Interviewer: A tryptophan, touched by two of the nanobody's loops, marks this site on a flavin reductase like domain-containing protein from Clostridia.

The target sequence is: MKQINICDLKENAVKLIRDDWALLTAADENKGSCNPMTVSWGGIGELWGKDTATVYVRESRYTKTLIDKENYFSLCFFEPEFKKALSFCGSHSGRDCDKIKETGLTPVYDEKAPYFKEAKIVLICKKEACLYLDEKSFIDKEIMPKWYSDHDMHYIYFSEIEKVLISESF

The starting nanobody is: EVQLVESGGGLVQPGRSLTLSCAASGSNIVFPEEGWYRQAPGKQRELVAAIIRGYTLYADSVKGRFTISRDNAKNSIYLQMNSLRPEDTALYYCARSLDPFSENLYWGQGTQVTVSS

Folding the sequences together gives this model.
Amino acid sequence: MKQINICDLKENAVKLIRDDWALLTAADENKGSCNPMTVSWGGIGELWGKDTATVYVRESRYTKTLIDKENYFSLCFFEPEFKKALSFCGSHSGRDCDKIKETGLTPVYDEKAPYFKEAKIVLICKKEACLYLDEKSFIDKEIMPKWYSDHDMHYIYFSEIEKVLISESF
Amino acid sequence: EVQLVESGGGLVQPGRSLTLSCAASGSNIVFPEEGWYRQAPGKQRELVAAIIRGYTLYADSVKGRFTISRDNAKNSIYLQMNSLRPEDTALYYCARSLDPFSENLYWGQGTQVTVSS
Repeated sequence: MKQINICDLKENAVKLIRDDWALLTAADENKGSCNPMTVSWGGIGELWGKDTATVYVRESRYTKTLIDKENYFSLCFFEPEFKKALSFCGSHSGRDCDKIKETGLTPVYDEKAPYFKEAKIVLICKKEACLYLDEKSFIDKEIMPKWYSDHDMHYIYFSEIEKVLISESF
Repeated sequence: EVQLVESGGGLVQPGRSLTLSCAASGSNIVFPEEGWYRQAPGKQRELVAAIIRGYTLYADSVKGRFTISRDNAKNSIYLQMNSLRPEDTALYYCARSLDPFSENLYWGQGTQVTVSS
């Protein structure tokens, strides 16, 4: 992996998140490893004078219990051949299975957050703020019944992007 | 609450076809992720096919034989199963999610598919 400045990243942030999806990955000290969770919602931008990644995690997710204990997490983006692995990581809980074993992804621990060797882009993120997305916050009243009928709300995590790694693809 | 109803299972000979269907109830519920899973006796439930925000994926064992599709007007998904094999014998479940990559899937009751001579 090679480090770059985020402003040299050529990919469109919306397409990366929406279409390529990402693995939100945190250390899992209970298992001595890490836990990935697939996301297709989020943002890359600027806040508080820092390059910032924004992620949304439902209050019920196992990954939330890990992120809340950690100062760092990663966002890993992949080439299309990994869509099956990403689908698996999004639809299964780390409570119930070993996602690393099931997908064959290779965790790497040489940064402040775990990430995957197979990723094309890695963002190393430092948590800065966490906000509960309260029902009262919705101006569009159709959002609550459409996305939150089970009342499993998101927490919004704001993080500084401290490091951007790209695959050398040799 | 969301209720999912599968149909179309049955007993068929190897090489034949079946179409499974899954209808969802509940107004204003949109499922960005939908799929078919199966569980054979003594095995864990496995993904067969899914539609995730327009992207379709298939288990390797069914690629080229099975096709997942969606009818938006009926809020239904289908699994067309061609060239059935005895190893396709399983209880087939429809599963749907309120958001992409949810760990909390809504499941149907399942429909049995048995492939034998």

With each chain numbered sequentially, not by an antibody scheme, how do they meet?

Designer: The structures and effects are all computed predictions, and real binding may differ. That tryptophan is target W21, which meets the binder's CDR2 and CDR3. CDR3 also reaches target R58, R61 and D150, while CDR1 lies by target K146 and W147.

Interviewer: The first mutant has V to I at position 30 in CDR1 and F to T at position 101 in CDR3. What happens?

Designer: V30 rests against target K146. F101 nestles among target W21, T38, V39, S40 and G90, with a backbone hydrogen bond to R61. The pair is predicted to be harmful, and no reliable binding pose emerges. Threonine probably cannot fill the ring's space, though either substitution could contribute. The starting design remains the parent.

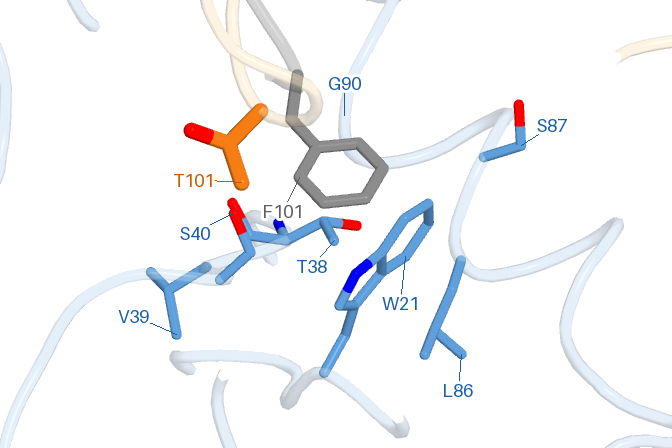
F to T at position 101 near target W21, T38 and G90, with the old side chain gray, the new one orange and target residues blue. Only one of the repeated predictions is pictured each time, with dashes for its possible hydrogen bonds; the text follows the consensus of the predictions, so the two can differ.

Interviewer: What about L to N at position 57 in CDR2, with E to L at position 103 in CDR3?

Designer: L57 only grazes target K83 and S87. E103 lies against target R61, H92 and S93, forming salt bridges with R61 and R95. This mutant is predicted to boost binding and becomes the parent. L103 gives up the salt bridges but keeps the packing and adds target S91, while N57 stays peripheral. Binder I52 loses target S87, and binder N104 loses a hydrogen bond to target S60. The patch may prefer a nonpolar side chain despite its arginines, although neither substitution is isolated.

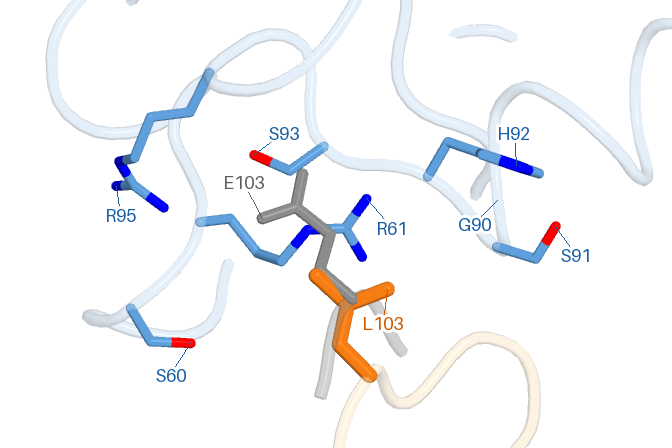
E to L at position 103 beside target R61, S91, H92, S93 and R95.

Interviewer: And Y to F at position 58 in CDR2, with F to I at position 101?

Designer: Binder Y58 brushes target K84, and F101 fills the hollow beside target W21. Together the substitutions are predicted to diminish binding greatly, leaving no dependable pose. Isoleucine is hydrophobic too, so the flat shape of phenylalanine may be what matters.

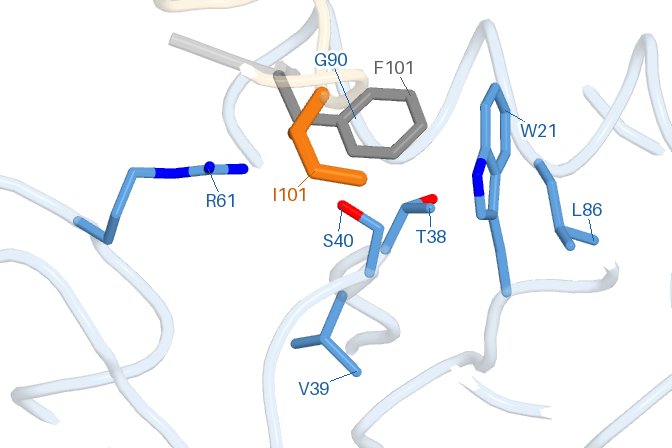
F to I at position 101 among target W21, T38, S40 and G90.

Interviewer: Suppose F to I at position 101 comes with D to Y at position 99, also in CDR3.

Designer: F101 has those same neighbors, while D99 touches target W41 and W147 and makes a salt bridge with R58. This is predicted to be very harmful. The binder's placement becomes uncertain, plausibly because it loses both a charge pair and a fitted ring.

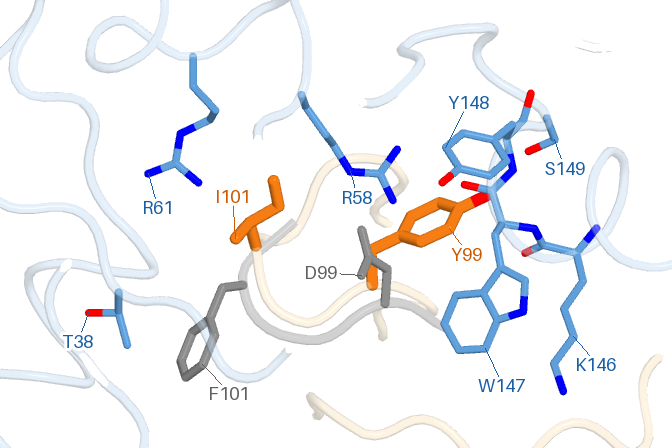
F to I at position 101 and D to Y at position 99, laid onto the parent's pose near target T38, R58 and W147.

Interviewer: In CDR2, how about R to Y at position 53 with Y to Q at position 55?

Designer: R53 lightly contacts target R18, W21, S40 and W41, and Y55 leans on target W21 and K83. Binding is predicted to diminish sharply, with no trustworthy pose. Glutamine may lack the broad face needed to cover tryptophan, but the bulky ring at 53 could also interfere.

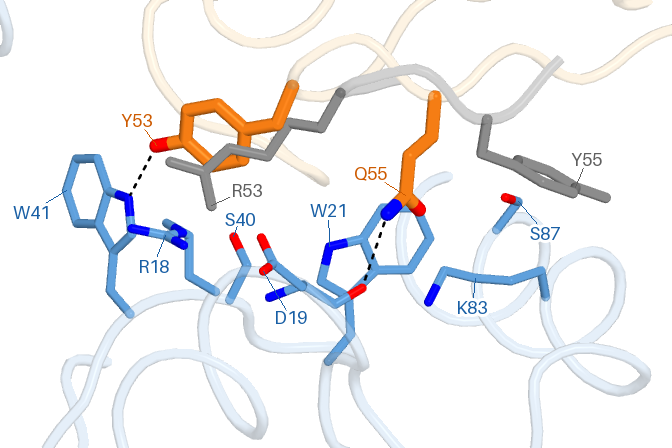
Y to Q at position 55 and R to Y at position 53 near target R18, W21 and K83.

Interviewer: What follows from Y to D at position 55 and P to A at position 100?

Designer: Y55 covers target W21 and K83, and P100 in CDR3 meets target W41. The mutant is predicted to be severely harmful and has no settled pose. Aspartate's charge might suit the nearby lysines, but it offers little packing surface, and removing proline may loosen the loop.

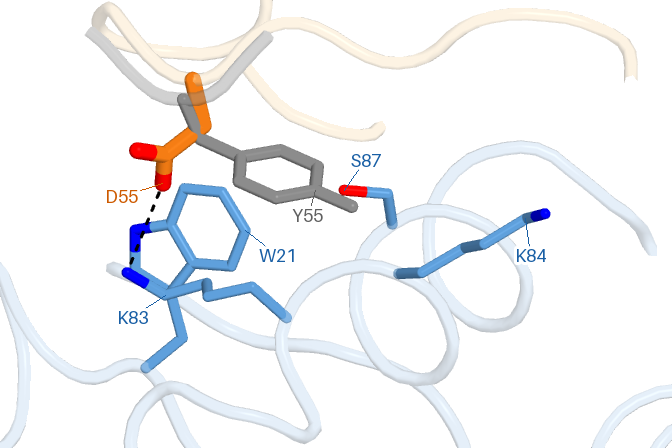
Y to D at position 55 beside target W21, K83, K84 and S87.

Interviewer: Take N to D at position 57 with N to T at position 104 in CDR3.

Designer: N57 skims target K84 and S87, as N104 does target D150 and D152. The pair is predicted to be harmless but no real gain, so the parent stays. D57 forms a salt bridge with target K84, and T104 remains marginal. An exposed charge pair may gain little over contact with water.

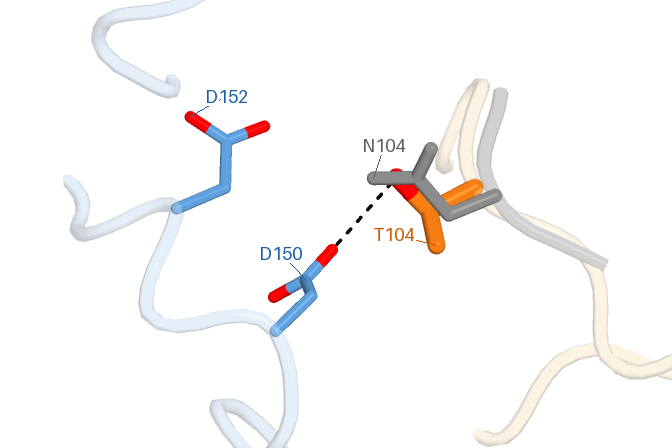
N to T at position 104 beside target D150 and D152.

Interviewer: How does F to L at position 101 fare with L to R at position 103?

Designer: F101 sits between target W21 and G90, and L103 spans target R61 and S91 through S93. These substitutions are predicted to diminish binding strongly. No convincing pose remains. Leucine may be a poor substitute for the ring, and arginine could be repelled by target R61 and R95.

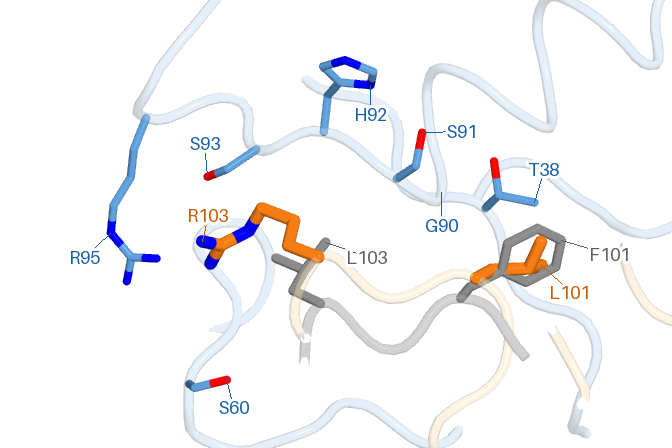
F to L at position 101 and L to R at position 103 near target T38, G90, H92 and R95.

Interviewer: And Y to Q at position 55 with D to L at position 99?

Designer: Y55 contacts target W21 and K83, while D99 pairs with target R58 beside W41 and W147. The combination is predicted to be highly harmful. Its contacts cannot be assigned reliably, but leucine cannot form the salt bridge, which probably compounds the loss of tyrosine.

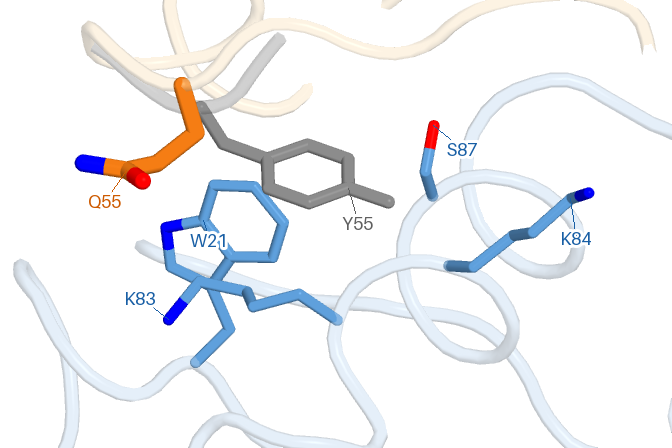
Y to Q at position 55, laid onto the parent's pose beside target W21 and K83.

Interviewer: What about D to E at position 99 with N to K at position 104?

Designer: D99 holds that bridge to target R58, and N104 hardly reaches target D150 and D152. This mutant is predicted to boost binding greatly and is the new parent. E99 keeps the bridge and touches target W41 and W147. K104 forms salt bridges with both target aspartates, despite lying against the positive R58. Binder L98 gains target W147, binder P100 loses its packing on target W41, and binder R53 approaches the like-charged target R18. Better charge matching is the likely explanation, with credit belonging to the pair.

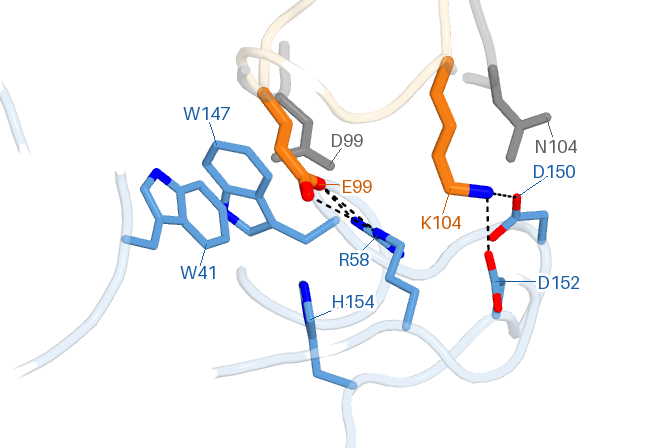
D to E at position 99 and N to K at position 104 near target R58, W147, D150 and D152.

Interviewer: Consider R to K at position 53 with L to P at position 98 in CDR3.

Designer: R53 now presses against target R18, positive beside positive, and L98 contacts target K146 and W147. The substitutions are predicted to be helpful, and both pass into the parent. K53 hydrogen bonds to target S40 and the backbone of R18, and rests against W21. P98 keeps target W147. Lysine seems to trade repulsion for hydrogen bonds, while proline may stiffen CDR3.

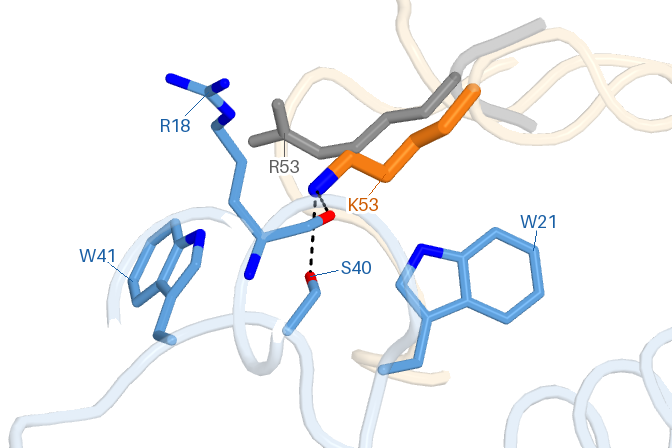
R to K at position 53 among target R18, W21, S40 and W41.

Interviewer: What does I to Y at position 29 in CDR1 do alongside L to I at position 103?

Designer: I29 has no consistent target contact, and L103 covers target R61, S91, H92 and S93. Binding is predicted to diminish substantially. Y29 reaches target K146, and CDR3 gains packing on target W41 and V39, but I103 loses target S93 and binder I52 loses target W21. Branching nearer the backbone may fit poorly at 103, though these mixed changes do not fully explain so large a drop.

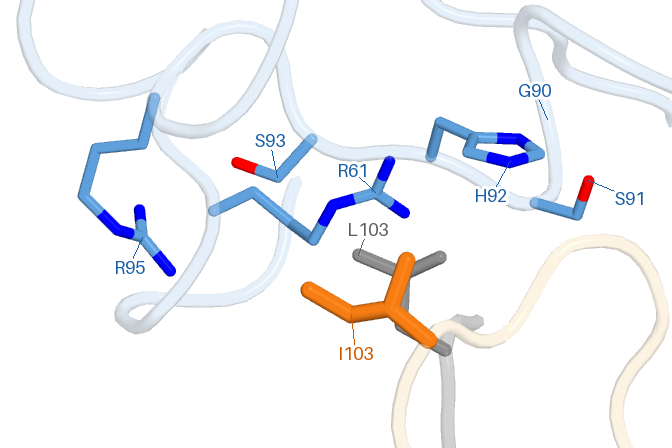
L to I at position 103 beside target R61, S91, H92 and S93.

Interviewer: And E to D at position 33 in CDR1, with L to F at position 103?

Designer: E33 just grazes target S91, part of the patch under L103. This pair is predicted to be very harmful. F103 keeps target S91 through S93 but loses R61. Although binder F101 gains target V39, binder I52 leaves target W21, and target K84 loses its hydrogen bond with binder Y55 and its salt bridge with framework D60. The larger ring may shift the whole binder.

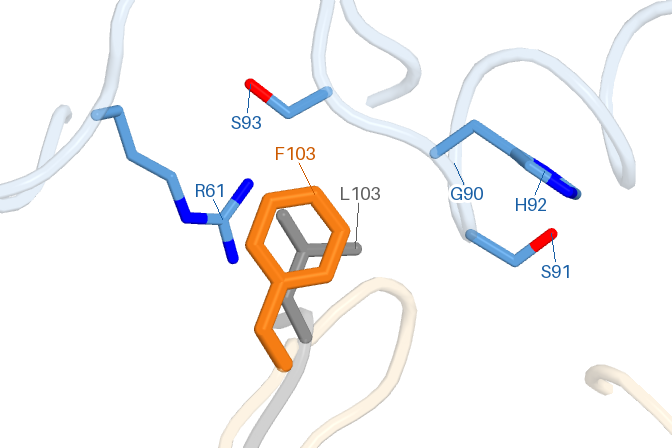
L to F at position 103 beside target R61, S91, H92 and S93.

Interviewer: Suppose E to I at position 33 accompanies Y to R at position 55.

Designer: E33 has only that glancing contact, whereas Y55 lies against target W21, K83 and K84 and hydrogen bonds to the K84 backbone. The mutant is predicted to diminish binding steeply, with no clear pose. Arginine beside two target lysines plausibly causes repulsion.

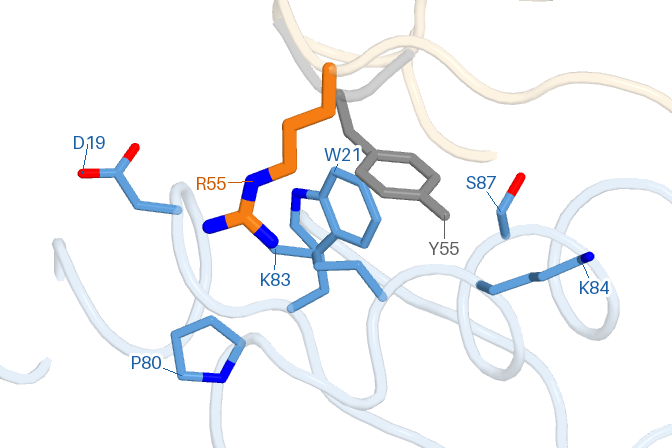
Y to R at position 55, laid onto the parent's pose near target W21, K83 and K84.

Interviewer: How about Y to E at position 55 with K to W at position 104?

Designer: Y55 spans target W21 and those lysines, and K104 bridges target D150 and D152. Replacing both is predicted to be strongly harmful, and the pose is unresolved. Tryptophan cannot keep the salt bridges, and glutamate probably cannot reproduce aromatic packing.

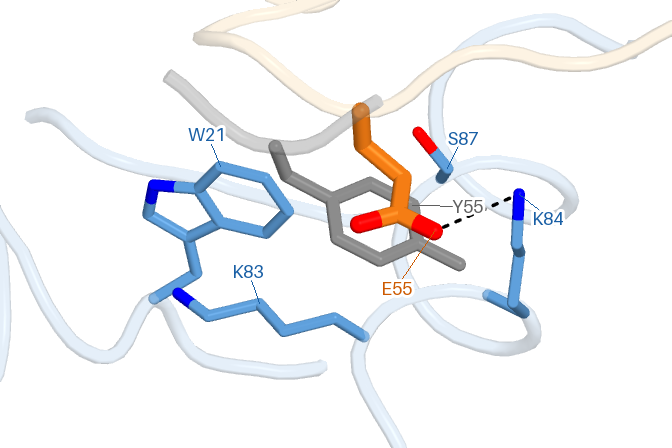
Y to E at position 55 beside target W21, K83, K84 and S87.

Interviewer: What if Y to E at position 55 comes with L to A at position 103?

Designer: Y55 has the same contacts, and L103 lies across target R61 and S91 through S93. Binding is again predicted to diminish greatly, without a credible pose. Alanine is probably too short for its patch, so both loops may lose packing.

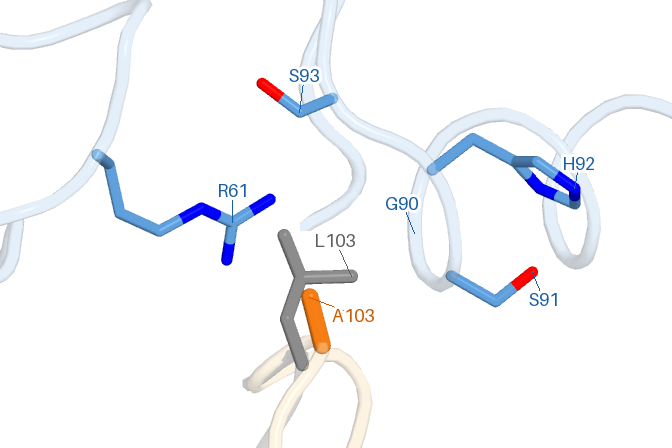
L to A at position 103 near target R61, S91, H92 and S93.

Interviewer: And I to V at position 52 in CDR2, with P to I at position 100?

Designer: I52 touches target W21, and P100 brushes target S40 and W41. This is predicted to be harmful, so the parent stays. V52 keeps target W21, I100 meets target S40, and binder Y58 gains a backbone hydrogen bond to target K84. However, binder K53 loses both hydrogen bonds and its W21 contact, perhaps because I100 crowds it.

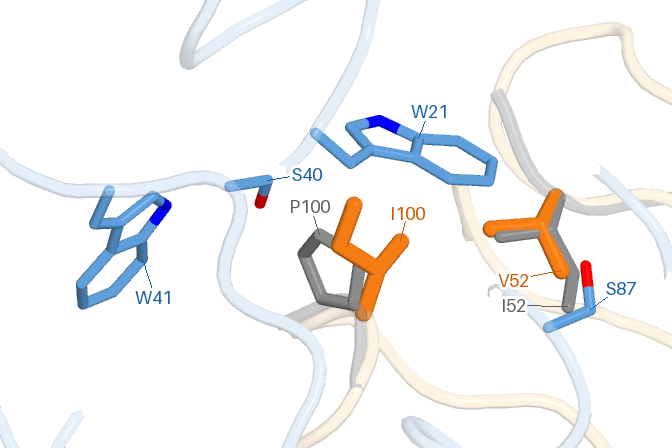
I to V at position 52 and P to I at position 100 near target W21, S40 and W41.

Interviewer: Which design comes out best overall?

Designer: The parent carrying K53, N57, P98, E99, L103 and K104. It has a confidently modelled interface and is predicted to bind far better than the start.

Its sequence is: EVQLVESGGGLVQPGRSLTLSCAASGSNIVFPEEGWYRQAPGKQRELVAAIIKGYTNYADSVKGRFTISRDNAKNSIYLQMNSLRPEDTALYYCARSPEPFSLKLYWGQGTQVTVSS

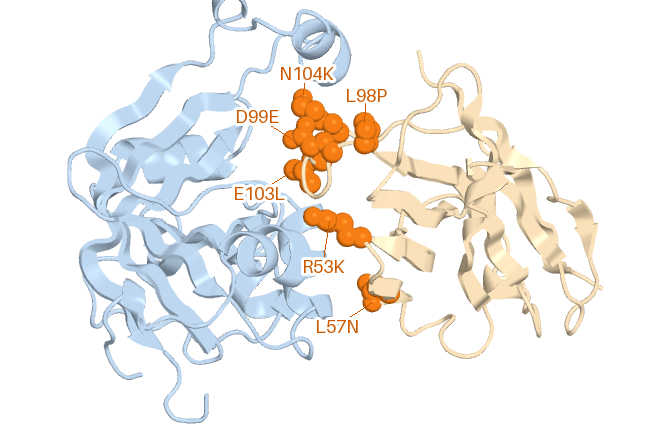
The final complex, with the target pale blue, the binder pale orange and side chains that differ from the start as orange spheres.

Interviewer: What does this target want from a binder?

Designer: The predictions favor aromatic F101 and Y55 around target W21, supported by binder I52 and a hydrogen-bonding lysine at 53. They favor leucine at 103 over target R61 and S91 through S93, and proline at 98 against target W147. They also favor matched charges: glutamate at 99 for target R58, lysine at 104 for target D150 and D152, and the retained framework D60 for target K84.

They disfavor mutants with nonaromatic residues at 55 or 101, no acid at 99, or a charged, smaller, larger or differently branched side chain at 103. Because the substitutions all come in pairs, each single-position preference remains an inference.